Scientist: The target is a bacterial HTH hxlR-type domain-containing protein, with this sequence: MGMRGDVYDRNCPSREIANHATSHWGSLVLGKLVEGTKRFSGLRRAVPGISEKMLAQTLQALERDGLVLREVRPVIPPHVDYTLTPLGTQVAEQIRGLFGWIEDNLPSLLAAQQAYDARRVDNV

The starting design is a 72-residue minibinder: MSIKEEKEKFKKDVKELLEKAKKKGADNKEFKEYMKYAEKKGDKSDDPEELSYLFDELFDFYMAIVIYKEDR

Predicted complex (target, then binder):
Amino acid sequence: MGMRGDVYDRNCPSREIANHATSHWGSLVLGKLVEGTKRFSGLRRAVPGISEKMLAQTLQALERDGLVLREVRPVIPPHVDYTLTPLGTQVAEQIRGLFGWIEDNLPSLLAAQQAYDARRVDNV
Amino acid sequence: MSIKEEKEKFKKDVKELLEKAKKKGADNKEFKEYMKYAEKKGDKSDDPEELSYLFDELFDFYMAIVIYKEDR
């Protein structure tokens, strides 16, 4: 049916899409949109630390990739709604699974960090 | 934060948003009228959540104008 991509091929378009979906801000935005349609301001509040410029750039890339639908609502005052597309939902659920795993395993991950940091004390 | 500090933050944020809107040509008449409404309502408010809601509506209004201009 269709050609399968290869994210390890720097010339494959799947590499660029993977970079957007797994980026620092892209993954967090996709994860929050699993909760449902959000306004721009709702997303900005839901992803602490993101700037307006970075959120706009992130959403534009995700929209171009076909993962997010953007709709301007013709009401007063107007606003813009962002919703996951069917493809966006599939990838966002994978990202949510990754975040859940990290959250569930945080104590073990922190212990590993502490052990690593203790070994670096001998750096002479 | 106190309600007084929340109101000062709100006023500062609204001022900054207006400057952004001017730079983008998004400070149309309807936006500025809604901004005046939001400033008056915020000044009377004792509820930080209302301040947040008012700013979100202003910001969403601003973003809708900017996106509409960029889309054509």

Where do they meet?

Colleague: Every structure and binding outcome here is predicted, and none is measured. The binder mainly uses helix 3, which lies across the target's Arg39, Phe40, Ser41, Arg44 and Arg45, and reaches its Pro77, Pro78, His79, Val80 and Arg70. That surface mixes positive charge with nonpolar patches. Binder helix 2 also touches target Pro77, while Lys20 in helix 1 forms a salt bridge with target Glu52.

Scientist: Let's call the best design so far the parent sequence and compare each candidate with it. What does Y62K do in binder helix 3?

Colleague: Computed binding goes down sharply. Binder Tyr62 has no stable target contact, yet with lysine the binder cannot be placed reliably. The contacts don't explain this, though the aromatic ring may support the binder's own structure.

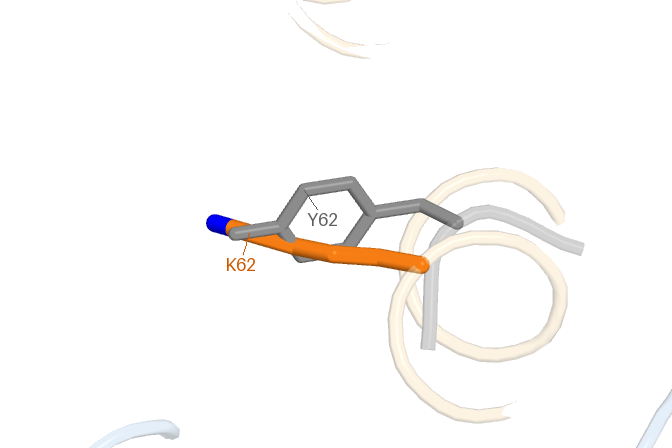
Y62K, with no target residue near enough to draw; close-ups show the old side chain in gray, the new one in orange and target residues in blue. Throughout, dashed lines are the polar contacts of just the one model drawn; the description keeps to bonds found in a majority of the models.

Scientist: What about Y34M, in helix 2?

Colleague: The calculation strongly disfavors it. Binder Tyr34 rests against target Pro77, and the methionine candidate has no dependable bound arrangement. Aromatic rings stack well on proline, so a flexible chain may be a poor substitute.

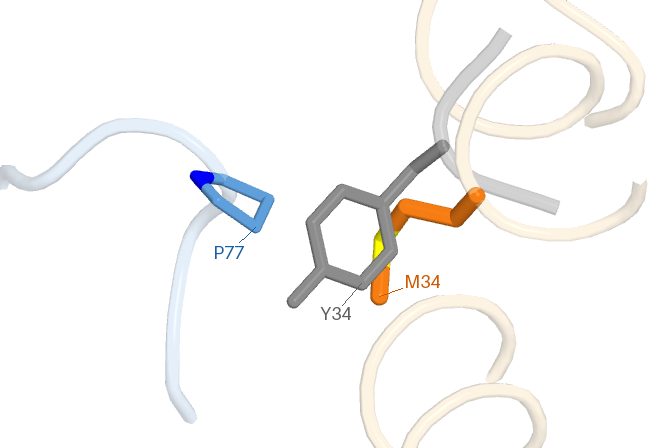
Y34M beside target Pro77.

Scientist: And Y34H/D60L, in helices 2 and 3?

Colleague: Predicted affinity is much lower, and the binder's placement becomes uncertain. Besides changing the ring next to target Pro77, this removes binder Asp60, which pairs with target Arg39, touches His79 and hydrogen-bonds to the backbone and side chain of Ser41. Leucine cannot make those polar bonds, but either swap could contribute.

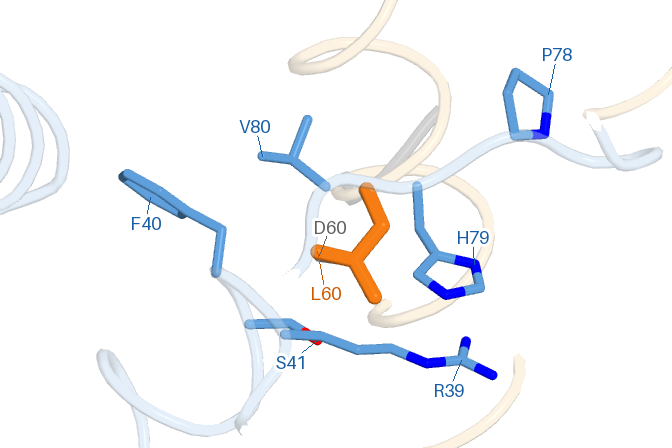
D60L overlaid on the earlier design's pose, near target Arg39, Ser41 and His79.

Scientist: How does E57L/F61E fare in helix 3?

Colleague: It is predicted to bind far more weakly. Binder Glu57 touches target Pro77, and binder Phe61 covers both Pro77 and Pro78. No convincing complex emerges after the swaps. A carboxylate probably suits those nonpolar rings poorly, although the effects aren't separated.

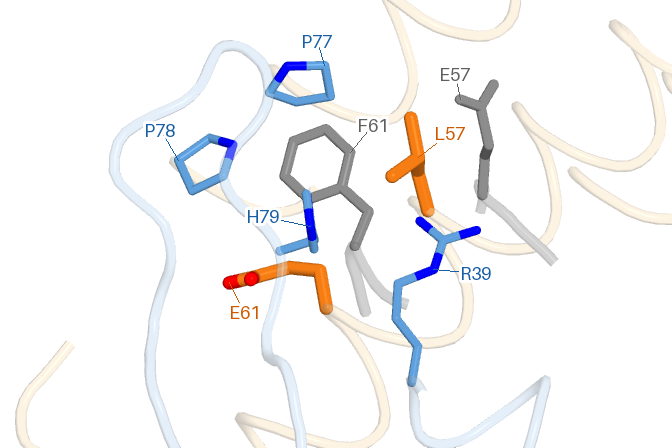
E57L/F61E with target Arg39, Pro77, Pro78 and His79.

Scientist: What happens with E70R/R72Q, at the binder's C-terminal end?

Colleague: Computed binding goes up, and this becomes the parent sequence. Neither original residue has a lasting target contact. The binder's new Arg70 just grazes target Ala56, and its Gln72 stays free. Elsewhere, binder Phe59 gains contact with target Ser41, while binder Asp60 loses its salt bridge to target Arg39. These shifts offer no clear explanation, and neither swap can take the credit alone.

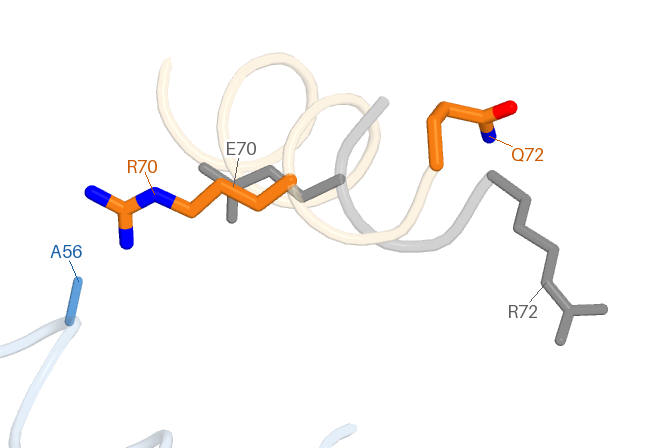
E70R/R72Q with target Ala56.

Scientist: From there, what does K20L/D60S do, in helices 1 and 3?

Colleague: It is heavily disfavored by the calculation, with no reliable docking. Leucine cannot replace binder Lys20's salt bridge to target Glu52. Serine is shorter than binder Asp60 and uncharged, so it may fail to keep the hydrogen bonds to target Ser41. Either loss could matter.

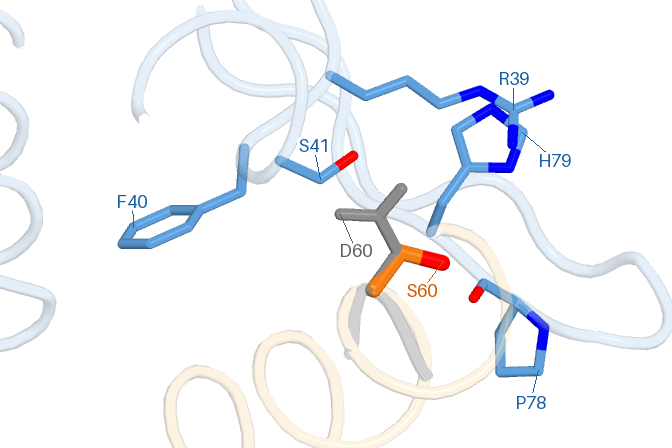
D60S overlaid on the earlier design's pose, beside target Arg39, Ser41 and His79.

Scientist: And F59L, in the middle of helix 3?

Colleague: Predicted affinity is higher, so Leu59 joins the parent sequence. Binder Phe59 touches target Phe40, Ser41, Arg44 and Glu52, whereas leucine keeps only Phe40 and Ser41. Hydrogen bonds from binder Ser52 to target Arg45 and from binder Tyr62 to target Glu52 also disappear. Lost contacts hardly explain a gain, but perhaps the smaller hydrophobic side chain fits more comfortably against target Phe40.

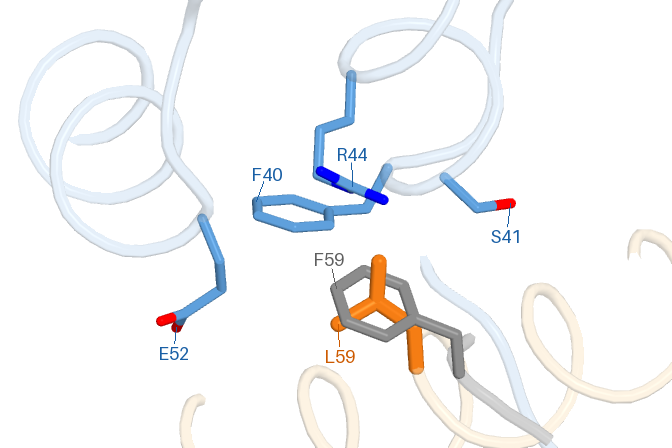
F59L among target Phe40, Ser41, Arg44 and Glu52.

Scientist: What about A64I, further along that helix?

Colleague: This candidate is predicted to bind more weakly. Binder Ala64 sits against target Pro78 and His79. Isoleucine keeps Pro78 and reaches target Val72 and Val80, but loses His79. Its branched bulk may keep the helix from settling closely.

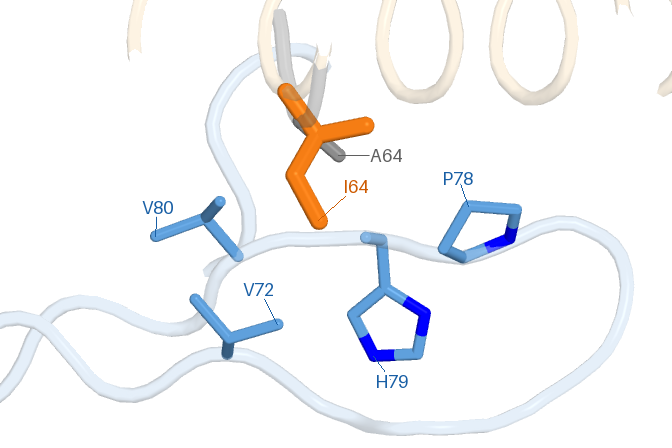
A64I with target Val72, Pro78, His79 and Val80.

Scientist: How does F61S compare with the parent sequence?

Colleague: Computed binding goes down. Binder Phe61 lies over target Pro77 and Pro78. Serine retains Pro78 and adds a hydrogen bond to it between the backbones, while binder Glu57 gains a salt bridge to target Arg39. Those polar gains apparently don't repay the loss of the ring's packing.

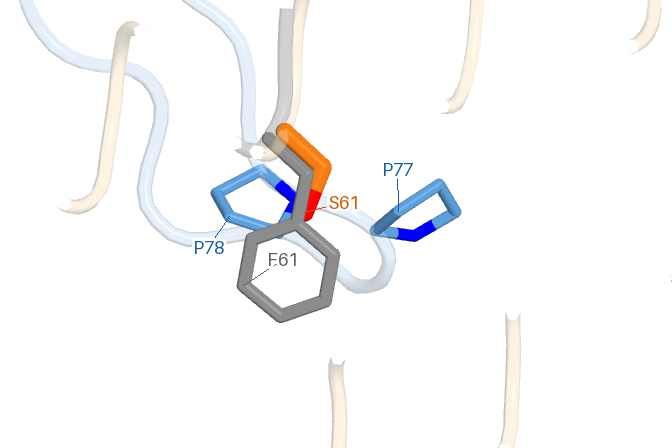
F61S next to target Pro77 and Pro78.

Scientist: What comes of E6L/Y62K, in helices 1 and 3?

Colleague: Predicted affinity is far lower. Binder position 6 makes no persistent target contact with either residue. Binder Tyr62 only brushes target Glu52, and Lys62 forms a salt bridge with it, but binder Lys20 loses its own bridge there. New contacts from binder Glu30 to target Ile76 and binder Ser52 to target Arg45 evidently don't compensate. This pair alone can't tell us which swap is responsible.

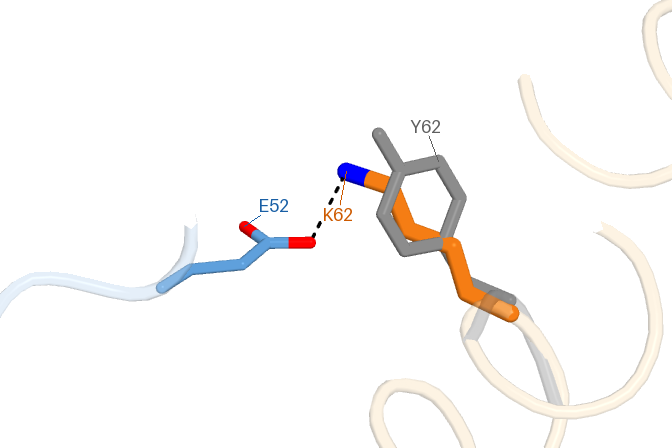
Y62K beside target Glu52.

Scientist: And K20N/D60S?

Colleague: Computed binding drops steeply, leaving no trustworthy bound structure. Both new residues are polar, but neither has the charge that binder Lys20 offers target Glu52 or that binder Asp60 brings to target Ser41. Polarity alone seems insufficient at one or both positions.

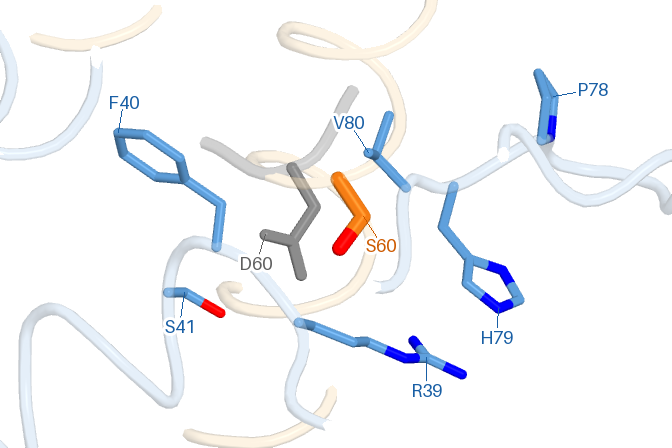
D60S with target Arg39, Phe40, Ser41 and His79.

Scientist: What does Y62K do by itself in this parent sequence?

Colleague: It is predicted to bind much more weakly, so the drop doesn't require E6L. Lysine again turns a glancing contact with target Glu52 into a salt bridge, and binder Lys20 again loses that partner. The bridge from binder Asp71 to target Arg70 goes too. The lysines may compete, but since this swap also hurts the starting design, losing the ring's structural support is plausible as well.

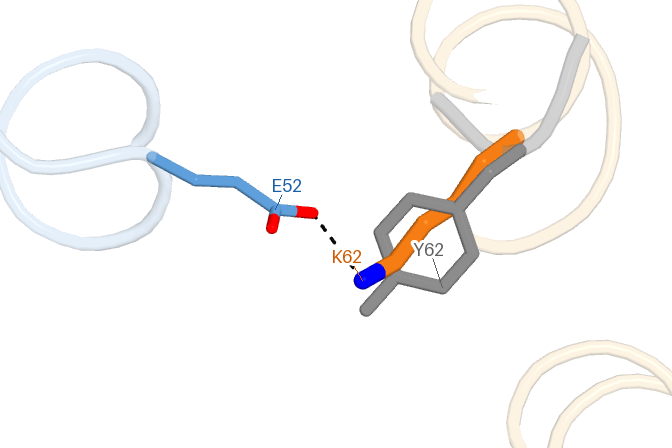
The Y62K swap and target Glu52.

Scientist: How about D56K/M63I, both in helix 3?

Colleague: The calculation disfavors it by a wide margin. Binder Asp56 forms a salt bridge with target Arg45, and lysine puts a positive charge beside that arginine instead. Binder Met63 touches target Phe40 and Glu52, while isoleucine keeps only Phe40. Binder Asp60 also loses packing against target Ser41 and His79. Repulsion is a likely contributor, but it isn't isolated.

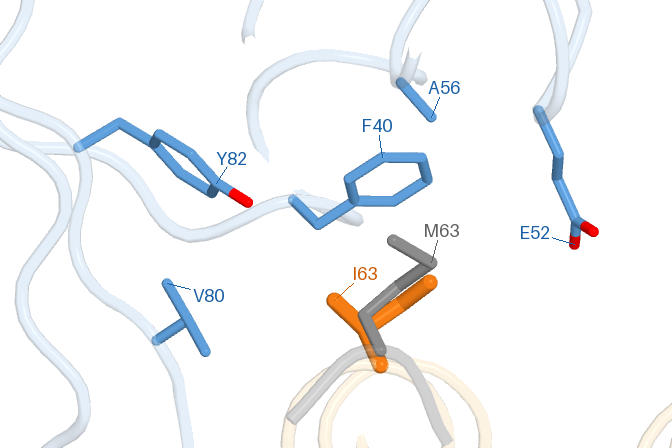
M63I with target Phe40, Glu52, Ala56, Val80 and Tyr82.

Scientist: What is the result for F61H/D71K, in the same helix?

Colleague: Predicted affinity is much lower. Histidine keeps binder Phe61's contacts with target Pro77 and Pro78, though with a more polar ring. Binder Lys71 gives up aspartate's salt bridge to target Arg70 and finds no stable partner. Poorer packing, the lost charge pair or both could account for it.

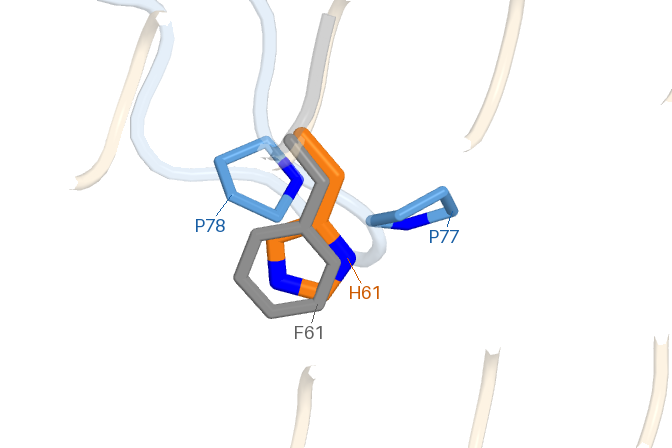
F61H against target Pro77 and Pro78.

Scientist: And I67S, toward the end of helix 3?

Colleague: It is predicted to bind more tightly, and Ser67 enters the parent sequence. Binder Ile67 leans on target Arg70 and Val80. Serine lets go of Val80 but stays against that arginine and hydrogen-bonds to it, including through a backbone contact. A small hydroxyl-bearing side chain seems to suit this partly polar strand.

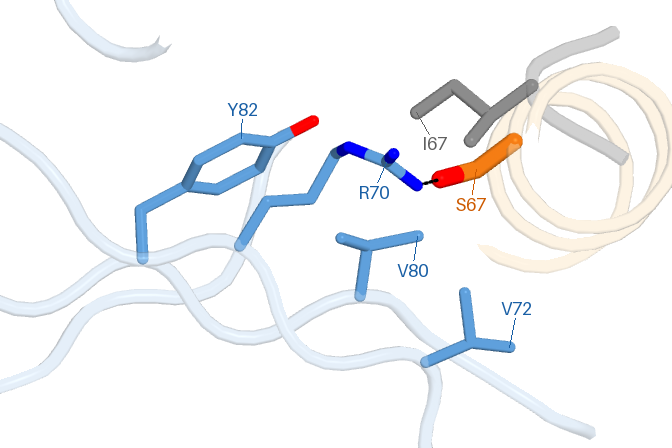
I67S with target Arg70, Val72, Val80 and Tyr82.

Scientist: What does D60E/S67I do?

Colleague: Computed binding falls a long way, and the binder has no well-defined position. Restoring Ile67 removes the hydroxyl that meets target Arg70, but the previous parent sequence docks with isoleucine and differs from this candidate only by D60E. That points to glutamate, whose extra methylene probably misplaces the carboxylate that bonds to target Ser41.

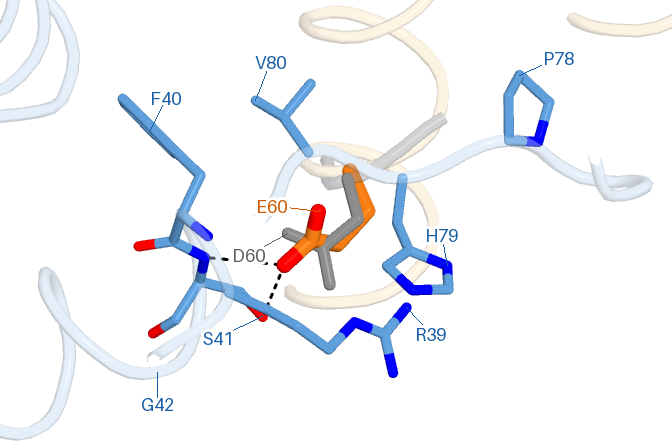
D60E near target Arg39, Phe40, Ser41 and His79.

Scientist: Which design is best overall?

Colleague: The one carrying F59L/I67S/E70R/R72Q: MSIKEEKEKFKKDVKELLEKAKKKGADNKEFKEYMKYAEKKGDKSDDPEELSYLFDELLDFYMAIVSYKRDQ

Its predicted affinity is far higher than the starting design's, and its interface is modelled with confidence. In this complex, binder Arg70 lies against target Gln60 and forms a salt bridge with target Glu63, although it is also near the like charge of the target's own Arg70.

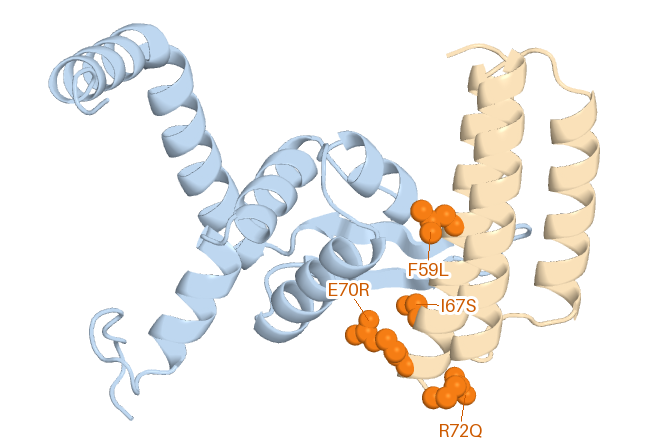
The final complex, with the target in pale blue, the binder in pale orange and the side chains changed from the start as orange spheres.

Scientist: So what does this target want from a binder?

Colleague: The predictions favor a helix with well-placed acidic groups: binder Asp60 hydrogen-bonding to target Ser41, flanked by Asp56 and Asp71 pairing with target Arg45 and Arg70. Binder Lys20 adds a bridge to target Glu52. The case for Asp60 is the strongest, since the others change only alongside another swap.

For packing, they favor binder Leu59, alongside Met63, against target Phe40, and the aromatic rings of binder Tyr34 and Phe61 at the target's proline loop. Small residues do well near the target's strands, with alanine at binder position 64 and a hydrogen-bonding serine at 67. Binder Arg70 and Gln72 are favored as a pair.

The predictions argue against lengthening Asp60, reversing the binder's acidic charges, removing the rings that meet the prolines, putting isoleucine at 64 or replacing Tyr62 with lysine. At this site, a new contact can come with lower computed binding, so each one has to be weighed against what it displaces.